# Designing a nanobody against a ribosomal subunit interface protein

The target is a bacterial ribosomal subunit interface protein, or possibly one domain of it. The site spans its strands and adjoining loops, mixing charged and hydrophobic side chains.

Target sequence: MEITFFHKNLTKAEESSFVEYVETKREMITNLLKTFPENATLMRANIEKFEKHDAYEVELAVIMPTKQVVAKEASHMITKAVDLAKDRLVSQIKKHIALMRRERKHKSVRERKEVGIKEEVLF

Starting nanobody: EVQLVESGGGLVQPGGSLTLSCAASGFTFSTYMMAWYRQAPGKKRELVAAITPSGKAVYMDSVKGRFTISRDNAKNSVYLQMNSLRAEDTAVYYCAREGEGTPRFDSWGQGTLVTVSS

This is the structural model for those sequences.
Amino acid sequence: MEITFFHKNLTKAEESSFVEYVETKREMITNLLKTFPENATLMRANIEKFEKHDAYEVELAVIMPTKQVVAKEASHMITKAVDLAKDRLVSQIKKHIALMRRERKHKSVRERKEVGIKEEVLF
Amino acid sequence: EVQLVESGGGLVQPGGSLTLSCAASGFTFSTYMMAWYRQAPGKKRELVAAITPSGKAVYMDSVKGRFTISRDNAKNSVYLQMNSLRAEDTAVYYCAREGEGTPRFDSWGQGTLVTVSS
């Protein structure tokens, strides 16, 4: 899974800290997405520093073949903002994958019943 | 000012092909993720494909294997090659750029209509 990075108003040291810490989450997120083909997912990691509040806002996104999920969190610490955004992102991925499994099972059963008897489905 | 101008839409037969283009201006094109979205009548706008600054592409399942997204950073342009078109591909297609400081797509063109019909 490719991870792309965006930063705004960060020093080089802060940028390096952000990139390094997000990279520590790569394997766990990649494992959640292994139901998809290896080259079918992307992750984007964005950070902006708001100097007025001395805070970092982190926004993480994952694009899956079936959905995009996004999570945004803020903290005075880069690592905390990343952890909060990562936890929210992971929750959304797990929910989406669970819904996909439920929908696939339901659609398969319905299609078998309908194929056997329906002529009025001519659209 | 950010401007995205789509072109290349039209009427095409099922099984046909069409290439959409998006001309971008007003920002450093080469550093932004770009995407194509579409909106069919009575439906929500949906992602079709996205492409990273480095040229890595991802596709929604509904179009994978039939559509190809590409970019030309020298021409500030994004393309969507659409092959094996189906009636369900009928929609207004929008070029989109990721937002400033956010991975959400929040800058849009006016769209180009693609109609797939006999």

Residues are numbered sequentially along each chain, not by an antibody scheme. Swaps are always in the binder, and each mutant is compared with the parent sequence, the best design so far. All structures and binding effects here are computed predictions, not experimental measurements.

## 1. S54G, P103G and R104Q

Q: What happens with S54G in CDR2, plus P103G and R104Q in CDR3?

A: Predicted binding is much weaker. In the parent sequence, S54 hydrogen-bonds to target E2, P103 rests against target R44, N46, E59 and A61, and R104 forms a salt bridge with target E59. The mutant cannot be placed reliably. Lost charge pairing and floppier loops are plausible causes.

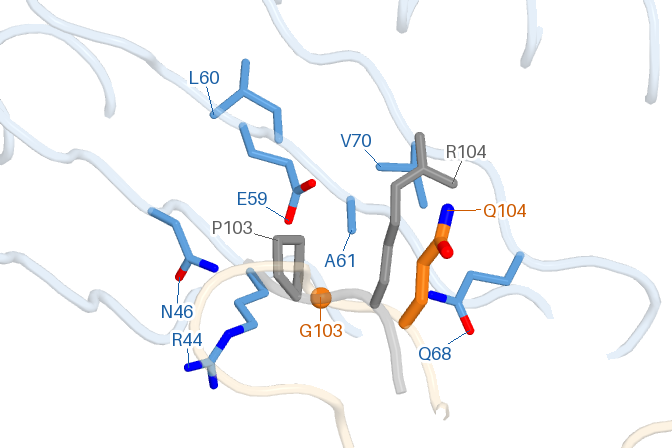
P103G and R104Q near target R44, N46, E59 and V70, with old side chains gray, new ones orange and target residues blue. These views use one predicted model apiece and draw its polar contacts as dashes; some don't hold up in repeat predictions, and the text doesn't count them.

## 2. K56F and G101N

Q: How do K56F in CDR2 and G101N in CDR3 fare?

A: The modelled interaction is about the same. F56 keeps lysine's packing with target E2 and N39 and adds L42, while N101 only grazes the surface. Hydrogen bonds to the target's E2 and N39 backbone disappear, perhaps cancelling the hydrophobic gain. Neither swap is kept.

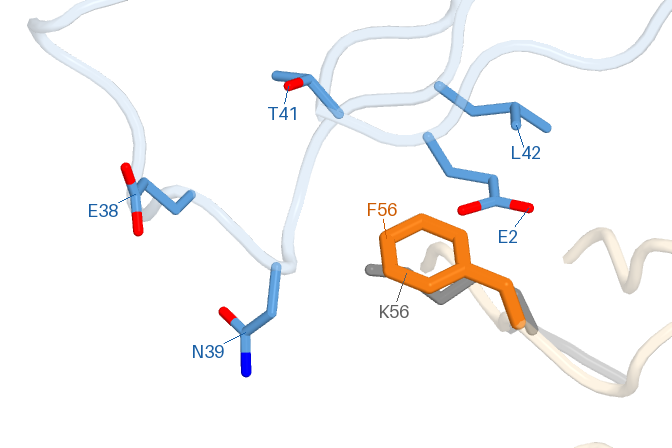
K56F beside target E2, N39 and L42.

## 3. E98D and G101N

Q: What follows from E98D and G101N, both in CDR3?

A: The pair is predicted to strengthen binding. The shorter D98 retains the salt bridge to target R44, and N101 brushes target E59 and K72. Binder Y32 now meets target F6 and binder L47 meets target I63, although P103 loses packing. A shorter acid may let the nanobody settle differently. Both swaps enter the parent sequence.

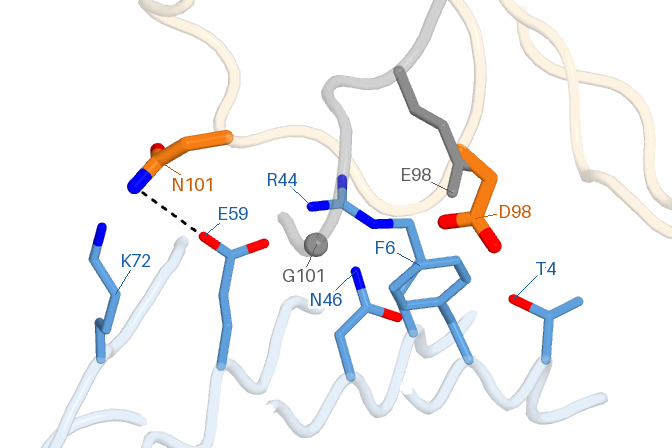
E98D and G101N with target R44, N46, E59 and K72.

## 4. A50M and K56Y

Q: What do the larger side chains of A50M and K56Y do in CDR2?

A: The modelled interaction gets weaker. M50 presses against target I63, which alanine hardly reaches. Y56 adds packing with target E2 and hydrogen bonds to the target backbone at N39 and T41. These gains do not explain the decline, and the swaps are dropped.

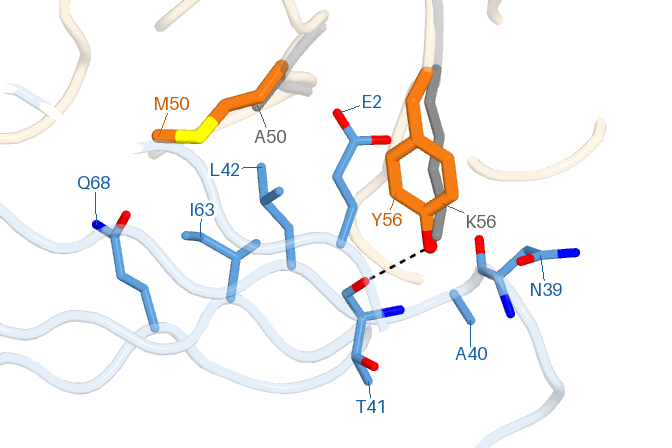
K56Y and A50M with target E2, N39, T41 and I63.

## 5. T52H and T102Y

Q: What is the effect of T52H in CDR2 with T102Y in CDR3?

A: The predicted effect is strongly negative. T52 hydrogen-bonds to target E2 and nestles against target T4 and L42, whereas T102 makes only glancing contact. No dependable pose emerges for the mutant. A ring may not fit the space threonine occupies at 52, but either swap could be responsible.

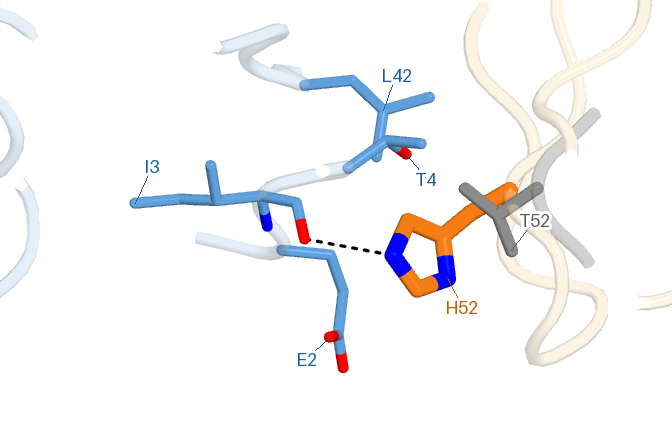
T52H beside target E2, T4 and L42.

## 6. Y32A and E100D

Q: How does the binder respond to Y32A in CDR1 and E100D in CDR3?

A: Predicted binding is stronger. Y32 gives up its contact with target F6, and E100 its faint approach to target N46 and E59. Neither replacement touches the target consistently, so the contacts leave the gain unexplained. Both swaps join the parent sequence.

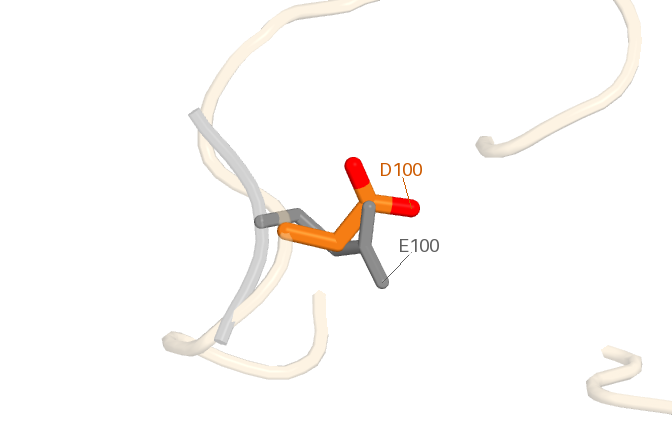
E100D, with no target residue near enough to draw.

## 7. K56R and N101G

Q: What comes of K56R in CDR2 and N101G in CDR3?

A: Predicted binding hardly changes. R56 forms a salt bridge with target E2 but loses lysine's hydrogen bond to the target T41 backbone. Glycine removes the hydrogen bonds that N101 now makes to target R44 and E59. Binder R104 pairs with target E57, yet also approaches the positive target K72. Gains and losses may balance, and the parent sequence stays.

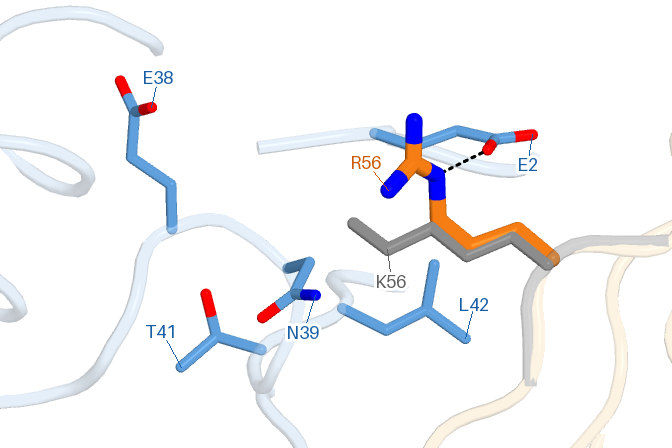
K56R beside target E2, N39 and T41.

## 8. T52V and D98R

Q: What happens with T52V in CDR2 and D98R in CDR3?

A: The modelled interaction gets far weaker, leaving no trustworthy pose. Valine resembles threonine in shape but lacks a hydroxyl for target E2. Arginine puts a positive charge where D98 pairs with target R44. Repulsion and the missing hydrogen bond could both contribute.

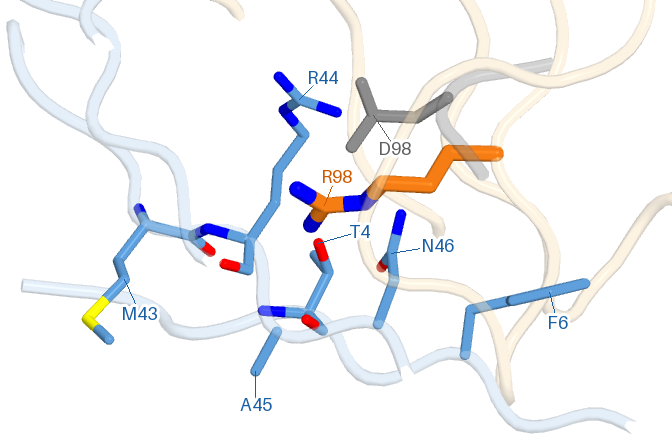
D98R laid onto the earlier design's pose, near target F6, R44 and N46.

## 9. D98E and N101G

Q: What if D98E and N101G restore these starting residues in CDR3?

A: This is predicted to weaken binding greatly. E98 still forms a salt bridge with target R44, but its packing there disappears, as do the hydrogen bonds from N101. The pose shifts, and binder L47 leaves target I63 and Q68. Since mutant 7 tolerates N101G, the longer acid is the likelier cause, though it is not tested alone.

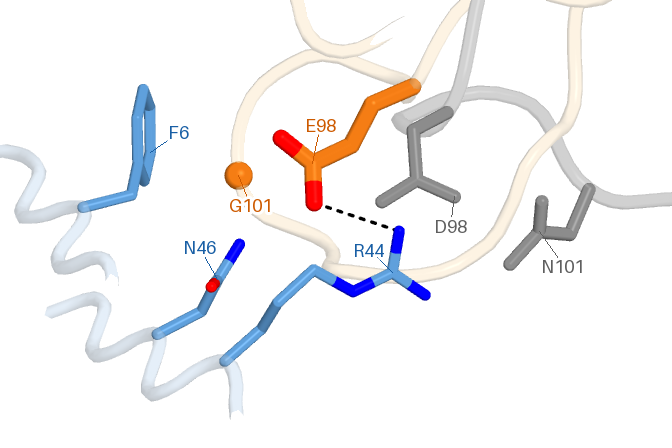
N101G and D98E near target F6, R44 and N46, with the old binder laid onto the new pose.

## 10. P53N and Y59W

Q: How do P53N and Y59W fare in CDR2?

A: The predicted effect is negative. N53 loses proline's light touch on target T4, and W59, like tyrosine, only skims target P65. Such marginal contacts explain little, although replacing proline might loosen the loop.

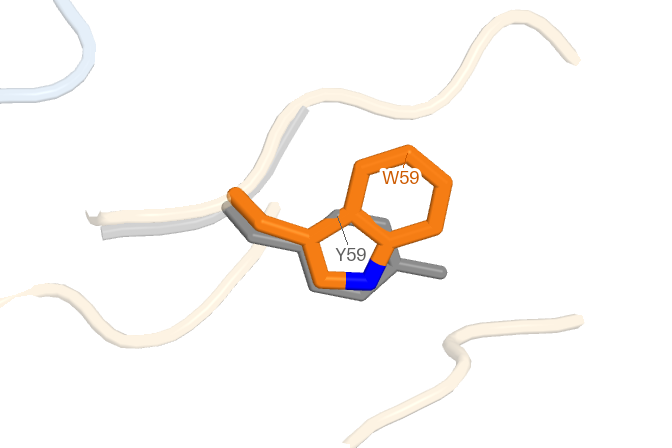
Y59W, with no target residue close enough to show.

## 11. M33A and N101G

Q: What does trimming side chains through M33A in CDR1 and N101G in CDR3 do?

A: The predicted effect is roughly neutral. A33 keeps contact with target T4 but lacks methionine's reach to target L42 and R44. G101 again forfeits hydrogen bonds to target R44 and E59. Those contacts appear dispensable here, but the parent sequence is retained.

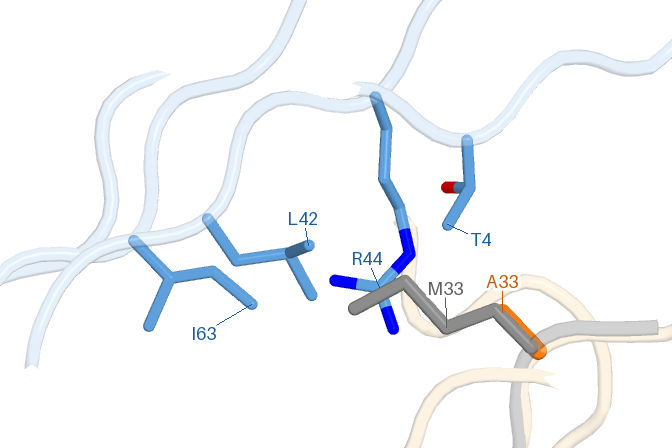
M33A with target T4, L42 and R44.

## 12. V58M, D98N and N101E

Q: What results from V58M in CDR2 with D98N and N101E in CDR3?

A: Predicted binding is far weaker, and the mutant's placement is uncertain. V58 fits against target A40, T41, L42 and I63, where methionine may be too long. N98 lacks the charge for a salt bridge with target R44, and E101 could repel target E59. Their separate effects are unknown.

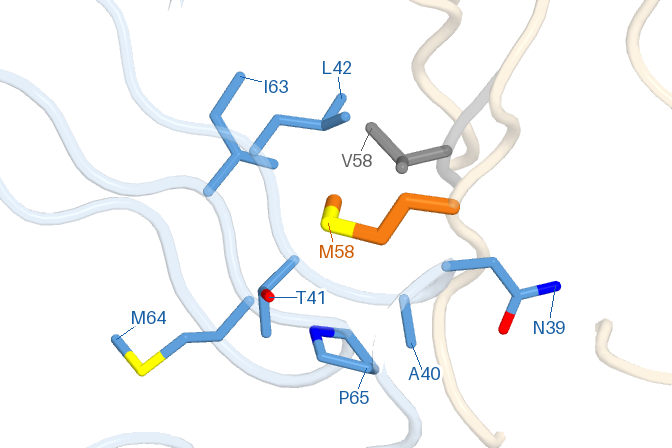
V58M among target A40, T41, L42 and I63.

## 13. S54F and Y59Q

Q: How do S54F and Y59Q in CDR2 affect the design?

A: They are predicted to weaken binding. Position 54 stays at the fringe of target E2, and Q59 loses a faint contact with target P65. Binder P53 and M60 gain packing, but T52 parts from target T4 and K56 loses its hydrogen bond to the target T41 backbone. These indirect losses may outweigh the gains.

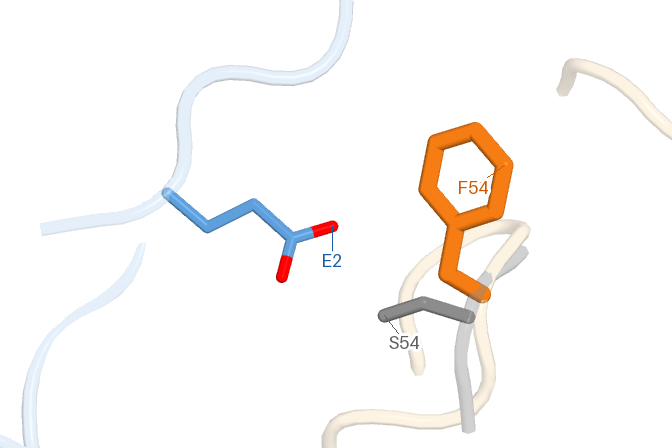
S54F beside target E2.

## 14. T52S and R97K

Q: What do the chemically similar replacements T52S in CDR2 and R97K in CDR3 do?

A: The modelled interaction gets much weaker. S52 keeps the hydrogen bond to target E2 and contact with target L42, but no longer packs against target E2 or T4. Binder M33 and L47 also lose packing. Threonine's methyl group may matter, or R97 may support the loop, since neither residue at 97 steadily touches the target.

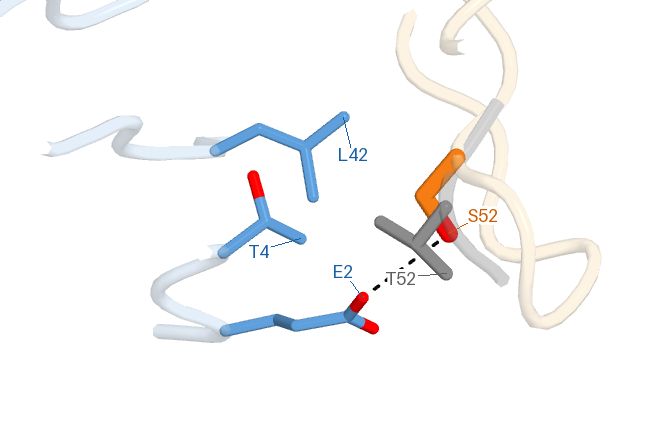
T52S with target E2, T4 and L42.

## 15. R97K and D98G

Q: What happens when R97K accompanies D98G in CDR3?

A: The predicted effect is strongly negative, and no reliable complex emerges. Glycine cannot supply D98's salt bridge or packing with target R44, and may make the loop more flexible. R97K also appears in mutant 14, so it could share responsibility.

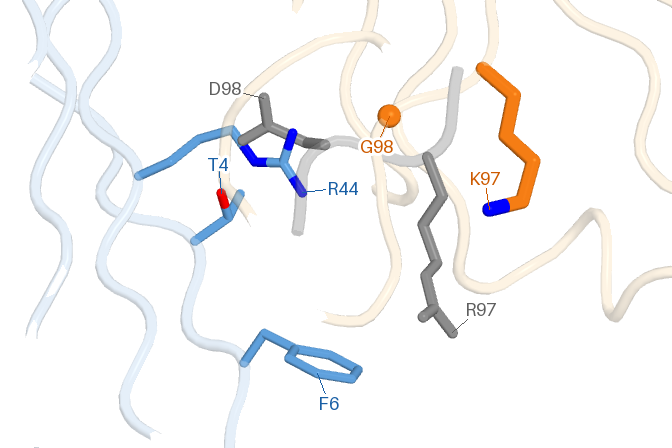
D98G and R97K near target T4, F6 and R44.

## 16. A32Y, K56F and G99L

Q: What comes of A32Y in CDR1, K56F in CDR2 and G99L in CDR3?

A: Predicted binding is much stronger. Y32 regains target F6, and F56 trades a hydrogen bond to the target T41 backbone for packing against target L42. L99 reaches target I63, whereas glycine only skirts target F6 and N46. Binder N101 gains contact with target V70, while M33 and T52 lose some packing. Better hydrophobic coverage probably helps, though no single swap can take the credit. All three are kept.

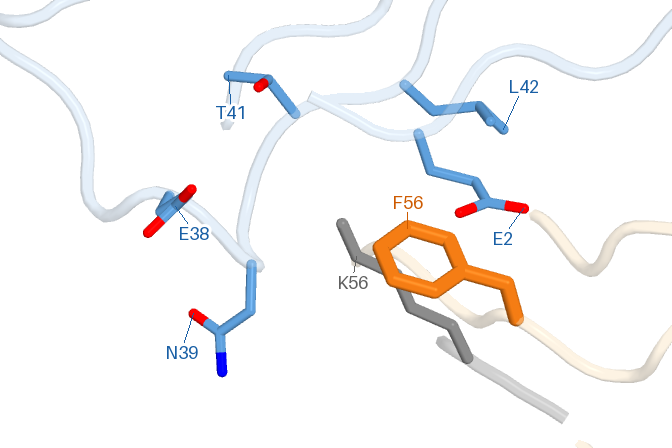
K56F with target E2, N39, T41 and L42.

## The resulting design

Mutant 16 is the best overall, with far stronger predicted binding than the starting nanobody. It carries K56F, E98D, G99L, E100D and G101N, and position 32 is tyrosine again.

Final sequence: EVQLVESGGGLVQPGGSLTLSCAASGFTFSTYMMAWYRQAPGKKRELVAAITPSGFAVYMDSVKGRFTISRDNAKNSVYLQMNSLRAEDTAVYYCARDLDNTPRFDSWGQGTLVTVSS

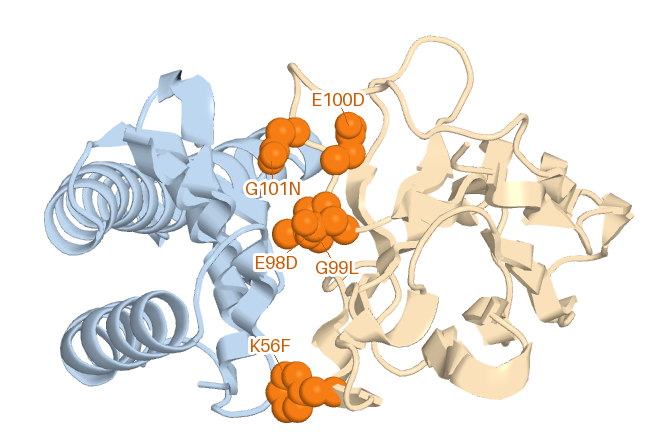
The whole final complex, with the target pale blue, the binder pale orange and side chains that differ from the start as orange spheres.

## What this target wants

The predictions favor a short acid at binder position 98, facing target R44, and threonine at 52, against target T4 and L42. Every mutant replacing D98 or T52 has much weaker predicted binding, although each includes other swaps.

Around these positions, the predictions favor hydrophobic packing: binder Y32 on target F6, F56 on target L42, V58 on target L42 and I63, and L99 on target I63. Y32, F56 and L99 succeed as a set, since an earlier mutant improves while losing Y32 and another gains nothing with F56. The framework completes the modelled interface, with L47 against target I63, Y37 hydrogen-bonded to target Q68, and M60 and D61 against target P65. Binder positions 33 and 101 appear more forgiving.

The predictions argue against lengthening, neutralizing or reversing the acid at 98, replacing T52, or stripping S54, P103 and R104 together. R97K also warrants caution. Extra contacts alone do not ensure stronger predicted binding, as A50M with K56Y shows.